# Substitutions in a helical minibinder against a Bacteroidota HTH regulator

The starting design was a 63-residue, two-helix minibinder modelled against an HTH-type transcriptional regulator from Bacteroidota. Its second helix made most of the contacts, lying along a largely hydrophobic stretch of the target's helices, while the first touched the target in only a few places.

Target sequence: MTYEEGKQKFVQTWGTLGSTWGINRTMAQIHALLLISPRPLCGDEIMEELQISRGNANMNIRALVDWGLVRKEIIAGDRRDFYSAEKDTYRVMLQIMKERRRRELAPVVGALDELRAAPLERSAGESEAEAEEFTKMVHALSDFTQKADQMLEMMIRRDEHWFYGKLMKMLIK

Starting design: SREEEIARRLLETSFRLLAEAQRIRRDPDPGLRGRVIAMLLSFASTFLFYLSLVILEYYRRRQ

Folding the sequences together gives this model.
């Protein structure tokens, strides 16, 4: 397998994996391309490599920068905007978890909290058993999602020293 | 090595969680419970995937 064949396979696989997790496919593909690239790439190089429109590229690059997964690079003597990916896998993991927490988990926690706090009004025809089962389900989901959120916050707030000095050593034991 | 074995187990678990999340999402009526669980399984799958890579990178840095 040639370098180019390996690169295309990696980019396609990363795009599929991200899409399966609910991340924009093109965003994941651009991220993969920049991760494997030995140098920063400009927007035109990204567009050409992935065969995507300028609007699609710009939107997804902006998202990657906002997520903290990609940064704009200044290349002396070149006015074009260049981009590189964060290469530290620990930092990539933290940024992805932080953004998915904010975008996906936090709204669910909030919605379940509202359902938990609001008095349940039974419609005509609903049994008391159905209402009780719904209430139990909401409480269980709320408790579990709140714990998941707290664990993520603890991990995100800790620095790299804690992660490698405590958590990794515990997991490897 | 032990690090490689742990990373392999995390990766396998990651893909098992993803498969279960996708199974729930293919259900035409998963309900509130199903939607929340699928989201959490997907989230956990992502975490375990990257954790496996972090372990492998940590191990390589110490070589």
């Amino acid at each position: 397998m040639t370098y180019e064949e390996g690169k295309q396979k990696f980019v396609q696989t990363w795009g599929t994996l991200g899409s399966t997790w609910g991340i924009n496919r093109t965003m994941a593909q651009i991220h993969a391309l920049l991760l494997i690239s030995p140098r920063p790439l400009c927007g035109d190089e990204i567009m050409e490599e992935l065969q995507i429109s300028r609007g699609n590229a710009n939107m997804n690059i902006r998202a990657l920068v906002d997520w903290g997964l990609v940064r704009k690079e200044i290349i002396a003597g070149d006015r074009r905007d260049f981009y590189s990916a964060e290469k530290d896998t620990y930092r990539v993991m933290l940024q992805i978890m932080k953004e998915r927490r904010r975008r996906e988990l936090a709204p669910v926690v909030g919605a379940l909290d509202e359902l938990r706090a609001a008095p349940l009004e039974r419609s005509a025809g609903e049994s008391e058993a159905e209402a009780e089962e719904f209430t139990k389900m909401v409480h269980a989901l709320s408790d579990f999602t709140q714990k998941a959120d707290q664990m993520l916050e603890m991990m995100i707030r800790r620095d790299e020293h804690w992660f490698y000095g405590k958590l990794m050593k515990m997991l490897i034991k | 090595s032990r690090e490689e074995e742990i990373a392999r187990r995390l990766l396998e678990t990651s893909f098992r969680l993803l498969a279960e999340a996708q199974r729930i999402r293919r259900d035409p009526d998963p309900g509130l419970r199903g939607r929340v669980i699928a989201m959490l399984l997907s989230f956990a799958s992502t975490f375990l995937f990257y954790l496996s890579l972090v372990i492998l990178e940590y191990y390589r840095r110490r070589q």

All structures were computed, and every verdict came from predicted interface scores, not from measured affinities. Each mutant was built on and compared with the working design, meaning the best so far. Substitutions always refer to the binder.

## 1. Leu18→Ser + Tyr58→Leu

Predicted affinity was essentially unchanged, and the starting design stayed. On the first helix, Leu18 had rested on target Thr20 and Trp21, whereas serine only grazed Thr20. Near the end of the second, Leu58 kept the tyrosine's contacts with target Tyr164 and Met168 and traded Ile172 for Leu167. Neither original side chain appeared essential.

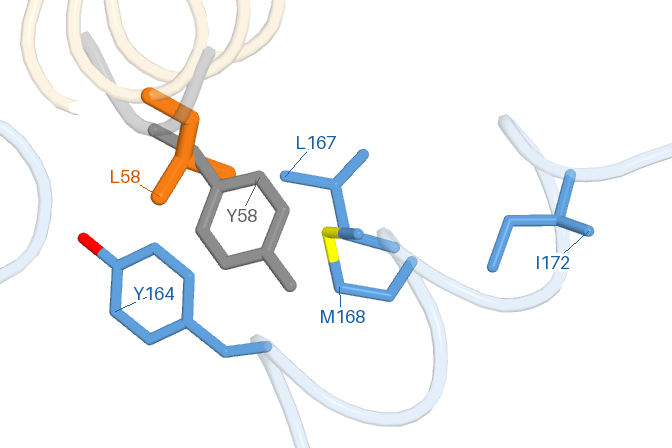
Tyr58→Leu beside target Tyr164, Leu167, Met168 and Ile172, with the old side chain gray, the new one orange and target residues blue. Throughout, dashed lines are the polar contacts of just the one model drawn; the description keeps to bonds found in a majority of the models.

## 2. Ser45→Phe + Phe47→Met

This mutant ranked far lower. Midway along the second helix, Phe45 still touched target Trp21 but could not make serine's hydrogen bond to it. Phe47 had lain against target Met93, Met97 and Met155, and the more flexible methionine missed Met93. Either change could have been responsible.

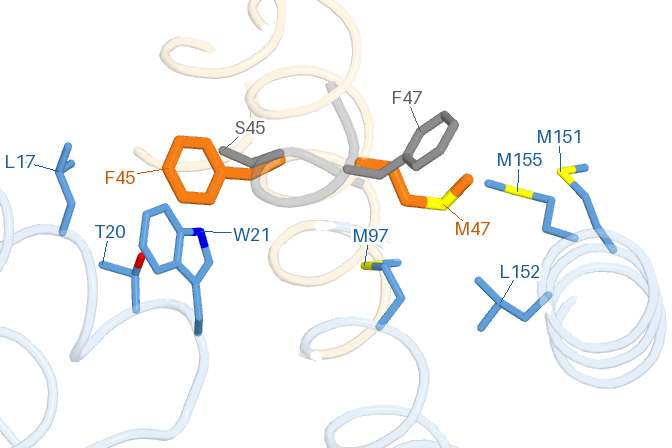
Ser45→Phe and Phe47→Met with target Trp21, Met97 and Met155.

## 3. Leu18→Gln + Phe47→Ser + Leu51→Thr

The predicted effect was strongly negative. Gln18 added hydrogen bonds to target Trp21 and the Thr20 backbone, but Ser47 reached only Met97 of the target's methionine cluster. Thr51 kept target Phe163 and exchanged Leu171 for Leu167. Putting small polar groups on this greasy surface probably cost more than the new bonds returned.

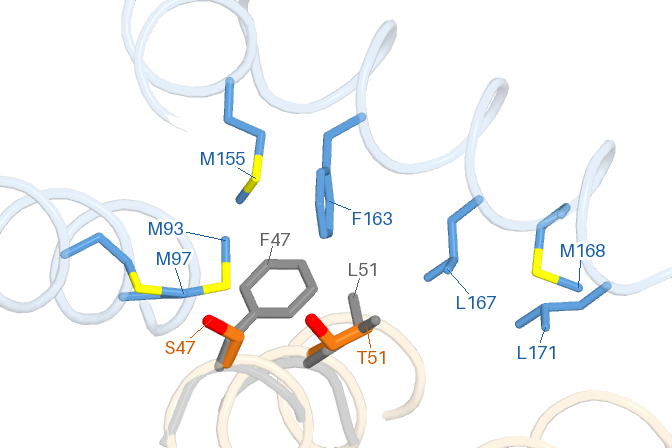
Phe47→Ser and Leu51→Thr near target Met93, Met97, Met155, Phe163 and Leu171.

## 4. Phe15→Asn + Phe43→Tyr + Glu57→Asn

Predicted affinity fell sharply, and the binder could not be placed reliably. Phe15 had only brushed target Leu17, Phe43 had sat among target Met97, Arg100, Arg101 and Leu152, and Glu57 had hydrogen-bonded to target Thr89. Without a trustworthy model, the cause remained open.

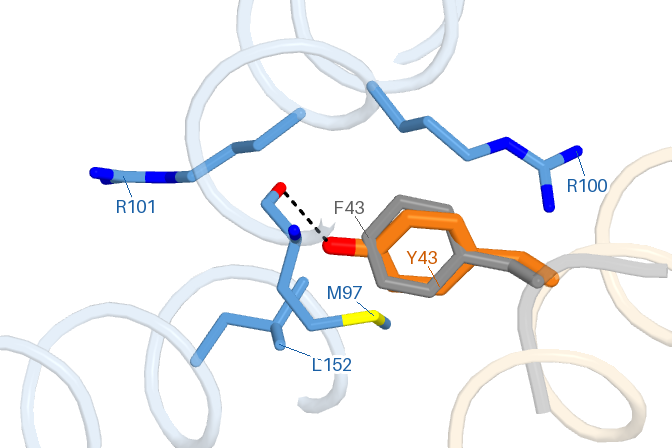
Phe43→Tyr with target Met97, Arg100, Arg101 and Leu152.

## 5. Ser14→Leu + Gln22→Thr

By the score, this pair was far inferior. Binder position 14 had no stable contact with the target before or after, and Thr22 merely loosened glutamine's hold on target Thr20. Some packing shifted elsewhere, including the loss of Val54 against target Phe163, but the contacts did not explain so large a drop.

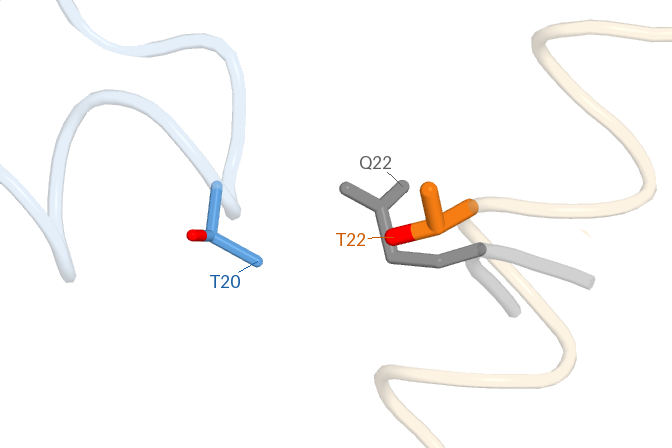
Gln22→Thr beside target Thr20.

## 6. Arg33→Tyr + Phe43→Tyr

The mutant ranked much lower and gave no dependable binding geometry. Arg33, early in the second helix, had lain against target Met137. Tyr43 had now appeared in two such results, suggesting that its hydroxyl fitted poorly near target Met97 and Leu152, although it was never tested alone.

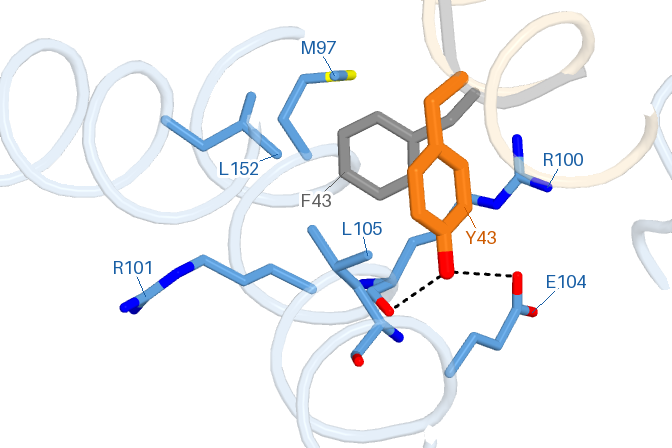
Phe43→Tyr among target Met97, Arg100, Arg101, Glu104, Leu105 and Leu152.

## 7. Ser42→Leu + Leu51→Ile

Predicted affinity decreased. Leu42 leaned on target Trp21 in place of serine's hydrogen bonds to target Arg100, and nearby Thr46 lost both its Arg100 bond and its Trp21 contact. Ile51 kept target Phe163 but swapped Leu171 for Met93. Both new residues were hydrophobic, so shape may have been the problem.

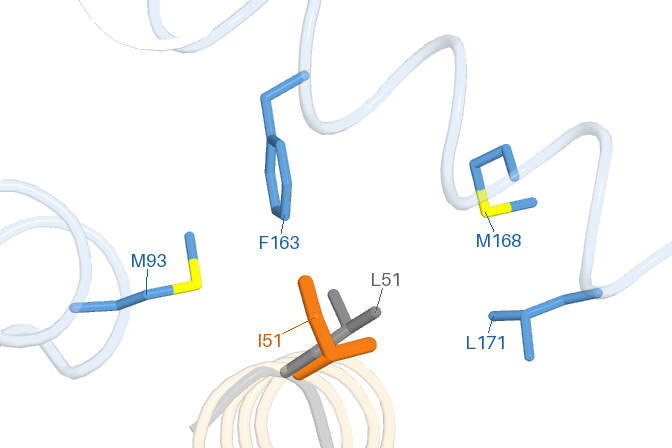
Leu51→Ile with target Met93, Phe163, Met168 and Leu171.

## 8. Ile55→Asn + Glu57→Val + Arg61→Leu

These substitutions had a large negative effect on the prediction, leaving the binder's position uncertain. Ile55 had touched target Met168, Glu57 had bonded to target Thr89, and Arg61 had skimmed target Asp88. A polar amide facing methionine and hydrophobic groups facing a polar edge plausibly reversed the pattern this region needed.

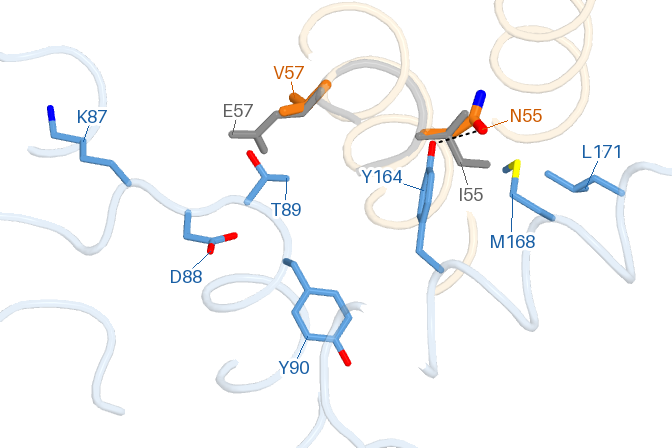
Ile55→Asn and Glu57→Val near target Asp88, Thr89 and Met168.

## 9. Tyr50→Trp + Val54→Tyr

The ranking hardly moved, so neither was kept. Trp50 preserved tyrosine's contacts with target Trp14, Trp21, Val92, Met93 and Ile96 and added Thr89. Tyr54 gave up target Thr89 and Tyr164 but reached Leu167 and hydrogen-bonded to Glu160. The site seemed to accommodate larger aromatics without rewarding them.

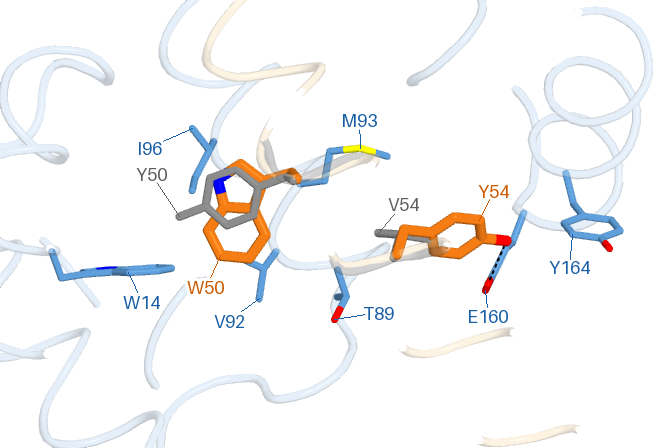
Tyr50→Trp and Val54→Tyr with target Trp14, Thr89, Met93, Glu160 and Tyr164.

## 10. Ser45→Pro + Phe47→Tyr + Phe49→Leu

This combination was heavily inferior by the score, and no credible complex emerged. Proline tends to disrupt a helix and could not replace Ser45's bond to target Trp21. Tyr47 added a hydroxyl where phenylalanine had faced the target's methionines, and Leu49 removed a ring from target Trp14, Leu17 and Trp21. Any of these might have hurt.

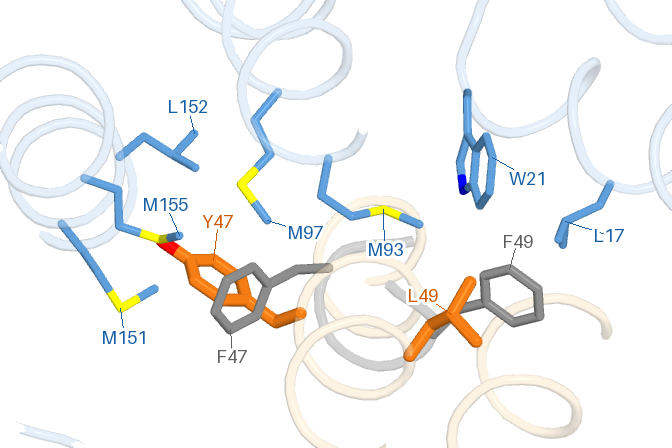
Phe47→Tyr and Phe49→Leu near target Leu17, Trp21, Met93, Met97 and Met155.

## 11. Ser42→Tyr + Phe49→Asp

Predicted affinity dropped steeply, again without a reliable placement. Tyr42 brought a bulky ring to where serine had bonded to target Arg100. Asp49 put a charge where phenylalanine had covered target Trp14, Leu17 and Trp21, which is usually costly because the carboxylate must shed water without gaining a charged partner.

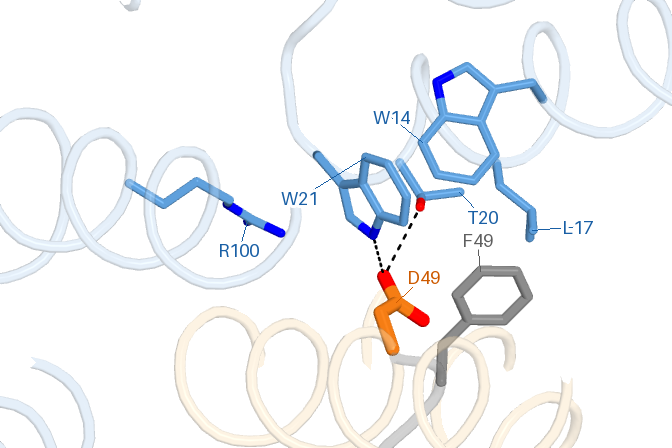
Phe49→Asp with target Trp14, Leu17, Thr20, Trp21 and Arg100.

## 12. Ile6→Met + Phe47→His

The pair ranked far below the working design. Ile6 had rested on target Ile172, while Met6 only grazed Leu171. His47 retained just Met97 of the target's methionines, and binder Leu32 also lost its contacts. A polar ring was probably a poor match for this nonpolar patch.

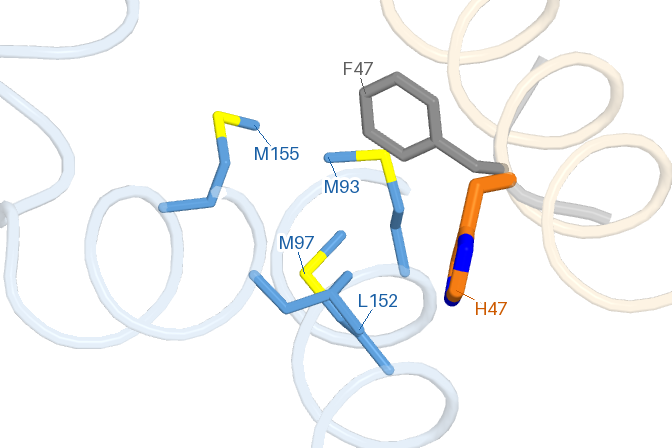
Phe47→His among target Met93, Met97, Leu152 and Met155.

## 13. Leu32→His + Tyr58→Ala

The predicted effect was negative. Leu32 had packed against target Met137 and Leu141, but histidine found no lasting contact. Ala58 scarcely reached target Tyr164 and lost Met168 and Ile172. Weakening both ends of the second helix at once was a likely explanation.

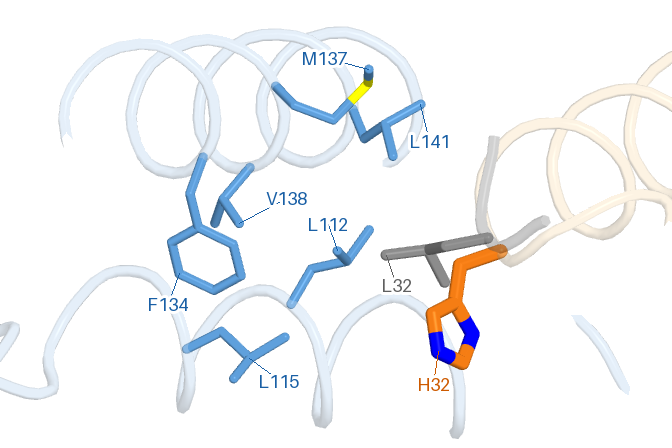
Leu32→His near target Leu112, Leu115, Met137 and Leu141.

## 14. Ile6→Val + Ile55→Val

Predicted affinity increased, and this mutant became the working design. The shorter Val6 and Val55 still touched target Ile172 and Met168, respectively. Elsewhere, Leu51 gained target Met93 and Arg61 formed a salt bridge with target Asp88. Glu57 lost its bonds to target Thr89, but also its unfavorable closeness to Asp88. The trimming may have let the helix settle differently, though neither valine was tested separately.

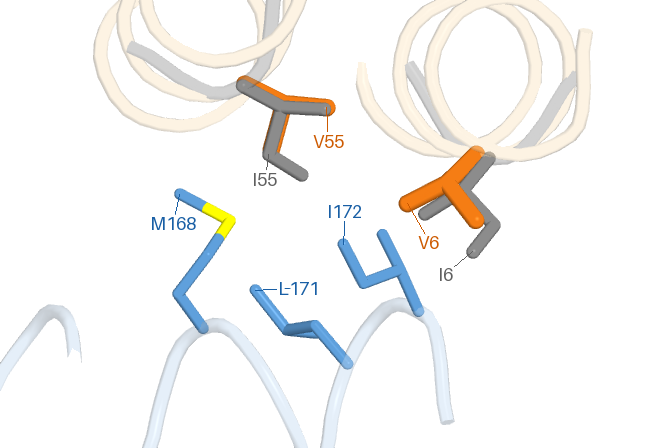
Ile6→Val and Ile55→Val with target Met168, Leu171 and Ile172.

## 15. Glu3→Pro + Leu18→Tyr + Phe47→Glu

This mutant scored as far inferior. Pro3 nearly lost glutamate's contact with target Ile172, Tyr18 kept target Thr20 but not Trp21, and Glu47 touched only target Met97. The Arg61 salt bridge also disappeared. A charge among the methionines was the likeliest liability.

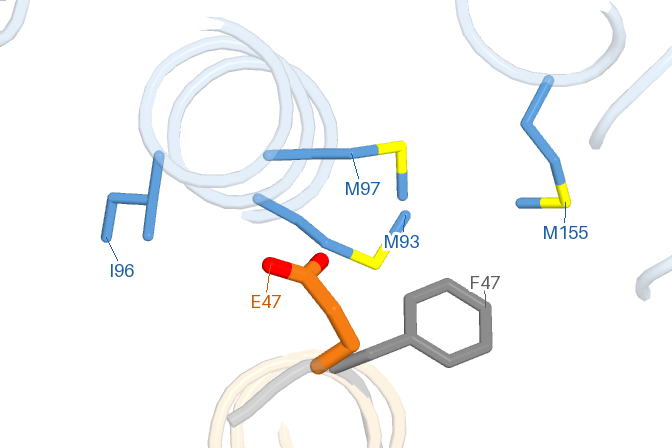
Phe47→Glu beside target Met93, Ile96, Met97 and Met155.

## 16. Leu17→Phe + Ser42→Val + Phe43→Ile

The mutant ranked higher, and all three substitutions joined the working design. Binder position 17 made no persistent target contact as either residue. Val42 exchanged the hydrogen bonds to target Arg100 for packing against Trp21, while Ile43 only lightly touched the area phenylalanine had filled. Ile37 gained target Phe144, Thr46 went from bonding with target Arg100 to packing against it, and Glu57 regained a bond to target Thr89.

No single substitution could be credited. Still, Ser42's bonds were evidently dispensable here, so their loss alone was an unlikely explanation for mutant 7.

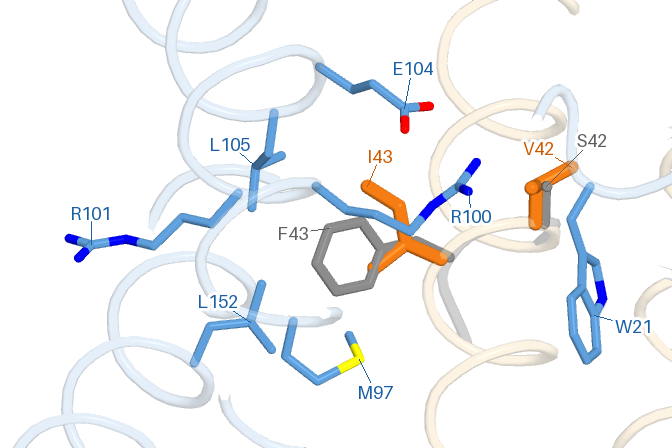
Ser42→Val and Phe43→Ile with target Trp21, Met97, Arg100, Leu105 and Leu152.

## 17. Gln22→Ala + Phe47→Leu

The predicted effect was neutral, and the pair was not carried forward. Ala22 dropped an already faint contact with target Thr20. Leu47 touched only target Met97, just as serine, histidine and glutamate had in much poorer mutants. That suggested nonpolar character mattered more than reaching every methionine, although the backgrounds and accompanying substitutions differed.

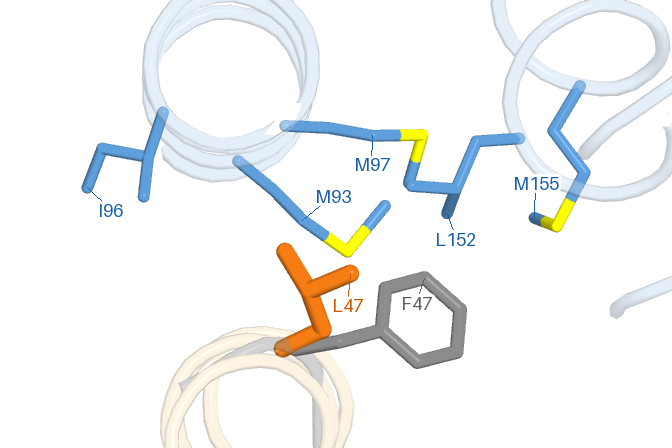
Phe47→Leu among target Met93, Ile96, Met97, Leu152 and Met155.

## 18. Val54→Ile + Tyr58→Arg

This mutant ranked about level with the working design, which was retained. Ile54 met the same target residues as valine: Thr89, Tyr90, Met93, Phe163 and Tyr164. Arg58 kept target Tyr164 but lost Met168 and Ile172. As in mutant 1, position 58 seemed forgiving, perhaps because it lay at the rim.

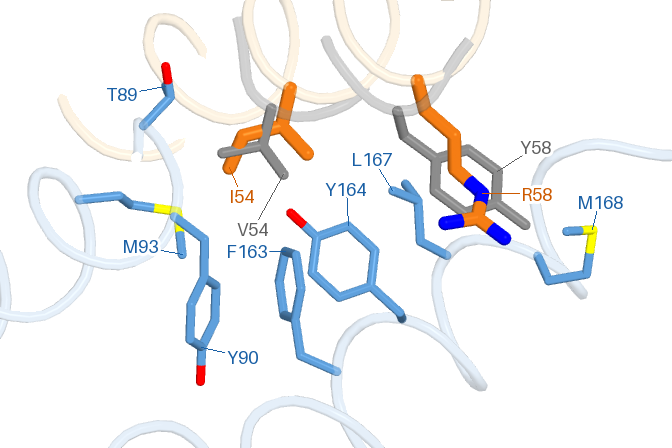
Val54→Ile and Tyr58→Arg with target Thr89, Tyr90, Phe163, Tyr164 and Met168.

## 19. Ser45→Leu + Tyr50→Leu + Glu57→Ser

Predicted affinity decreased greatly, and the model could not settle on a binding mode. Leu45 could not hydrogen-bond to target Trp21, Leu50 removed the ring that had spanned target Trp14, Trp21, Val92, Met93 and Ile96, and Ser57 shortened the side chain bonded to target Thr89. Their separate contributions could not be resolved.

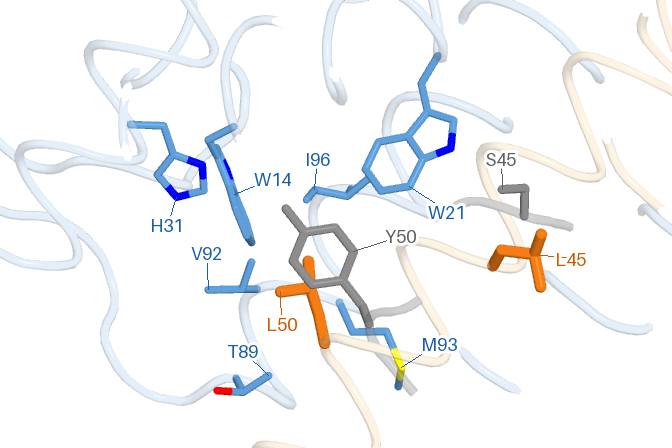
Ser45→Leu and Tyr50→Leu, overlaid on the working design's pose, near target Trp14, Trp21, Val92, Met93 and Ile96.

## The final design and what the target wanted

Mutant 16 was the best overall, ranking above the start with a confidently predicted interface. It carried Ile6→Val + Leu17→Phe + Ser42→Val + Phe43→Ile + Ile55→Val.

Final design: SREEEVARRLLETSFRFLAEAQRIRRDPDPGLRGRVIAMLLVIASTFLFYLSLVVLEYYRRRQ

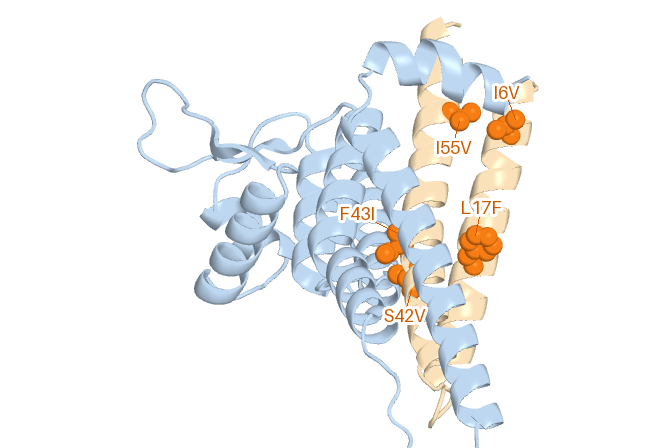
The whole final complex, with the target pale blue, the binder pale orange and side chains that differ from the start as orange spheres.

The predictions favored a mostly hydrophobic second helix. At its center, binder Phe49 and Tyr50 covered target Trp14 and Trp21, Thr46 met target Trp21, Met97 and Arg100, and Phe47 faced the methionine cluster. Tryptophan was tolerated at 50 and leucine at 47, though the mutant with Met47 fared badly. Leu32, Val36, Ile37, Met39 and Leu40 extended the nonpolar surface toward target Leu105, Leu141 and Phe144, while Leu51, Val54 and Val55 met the region around target Phe163 and Met168.

Compact branched residues at binder positions 6, 42, 43 and 55 featured in the improved designs, and positions 54 and 58 accepted some variety. Among polar residues, the predictions favored keeping Ser45 by target Trp21 and Glu57 by target Thr89, since every mutant replacing either ranked far lower.

They disfavored polar or charged groups at 47, 49, 51 and 55, tyrosine at 43, and loss of the aromatic rings at 49 and 50. Because every mutant combined substitutions, these preferences remained inferences from computed results.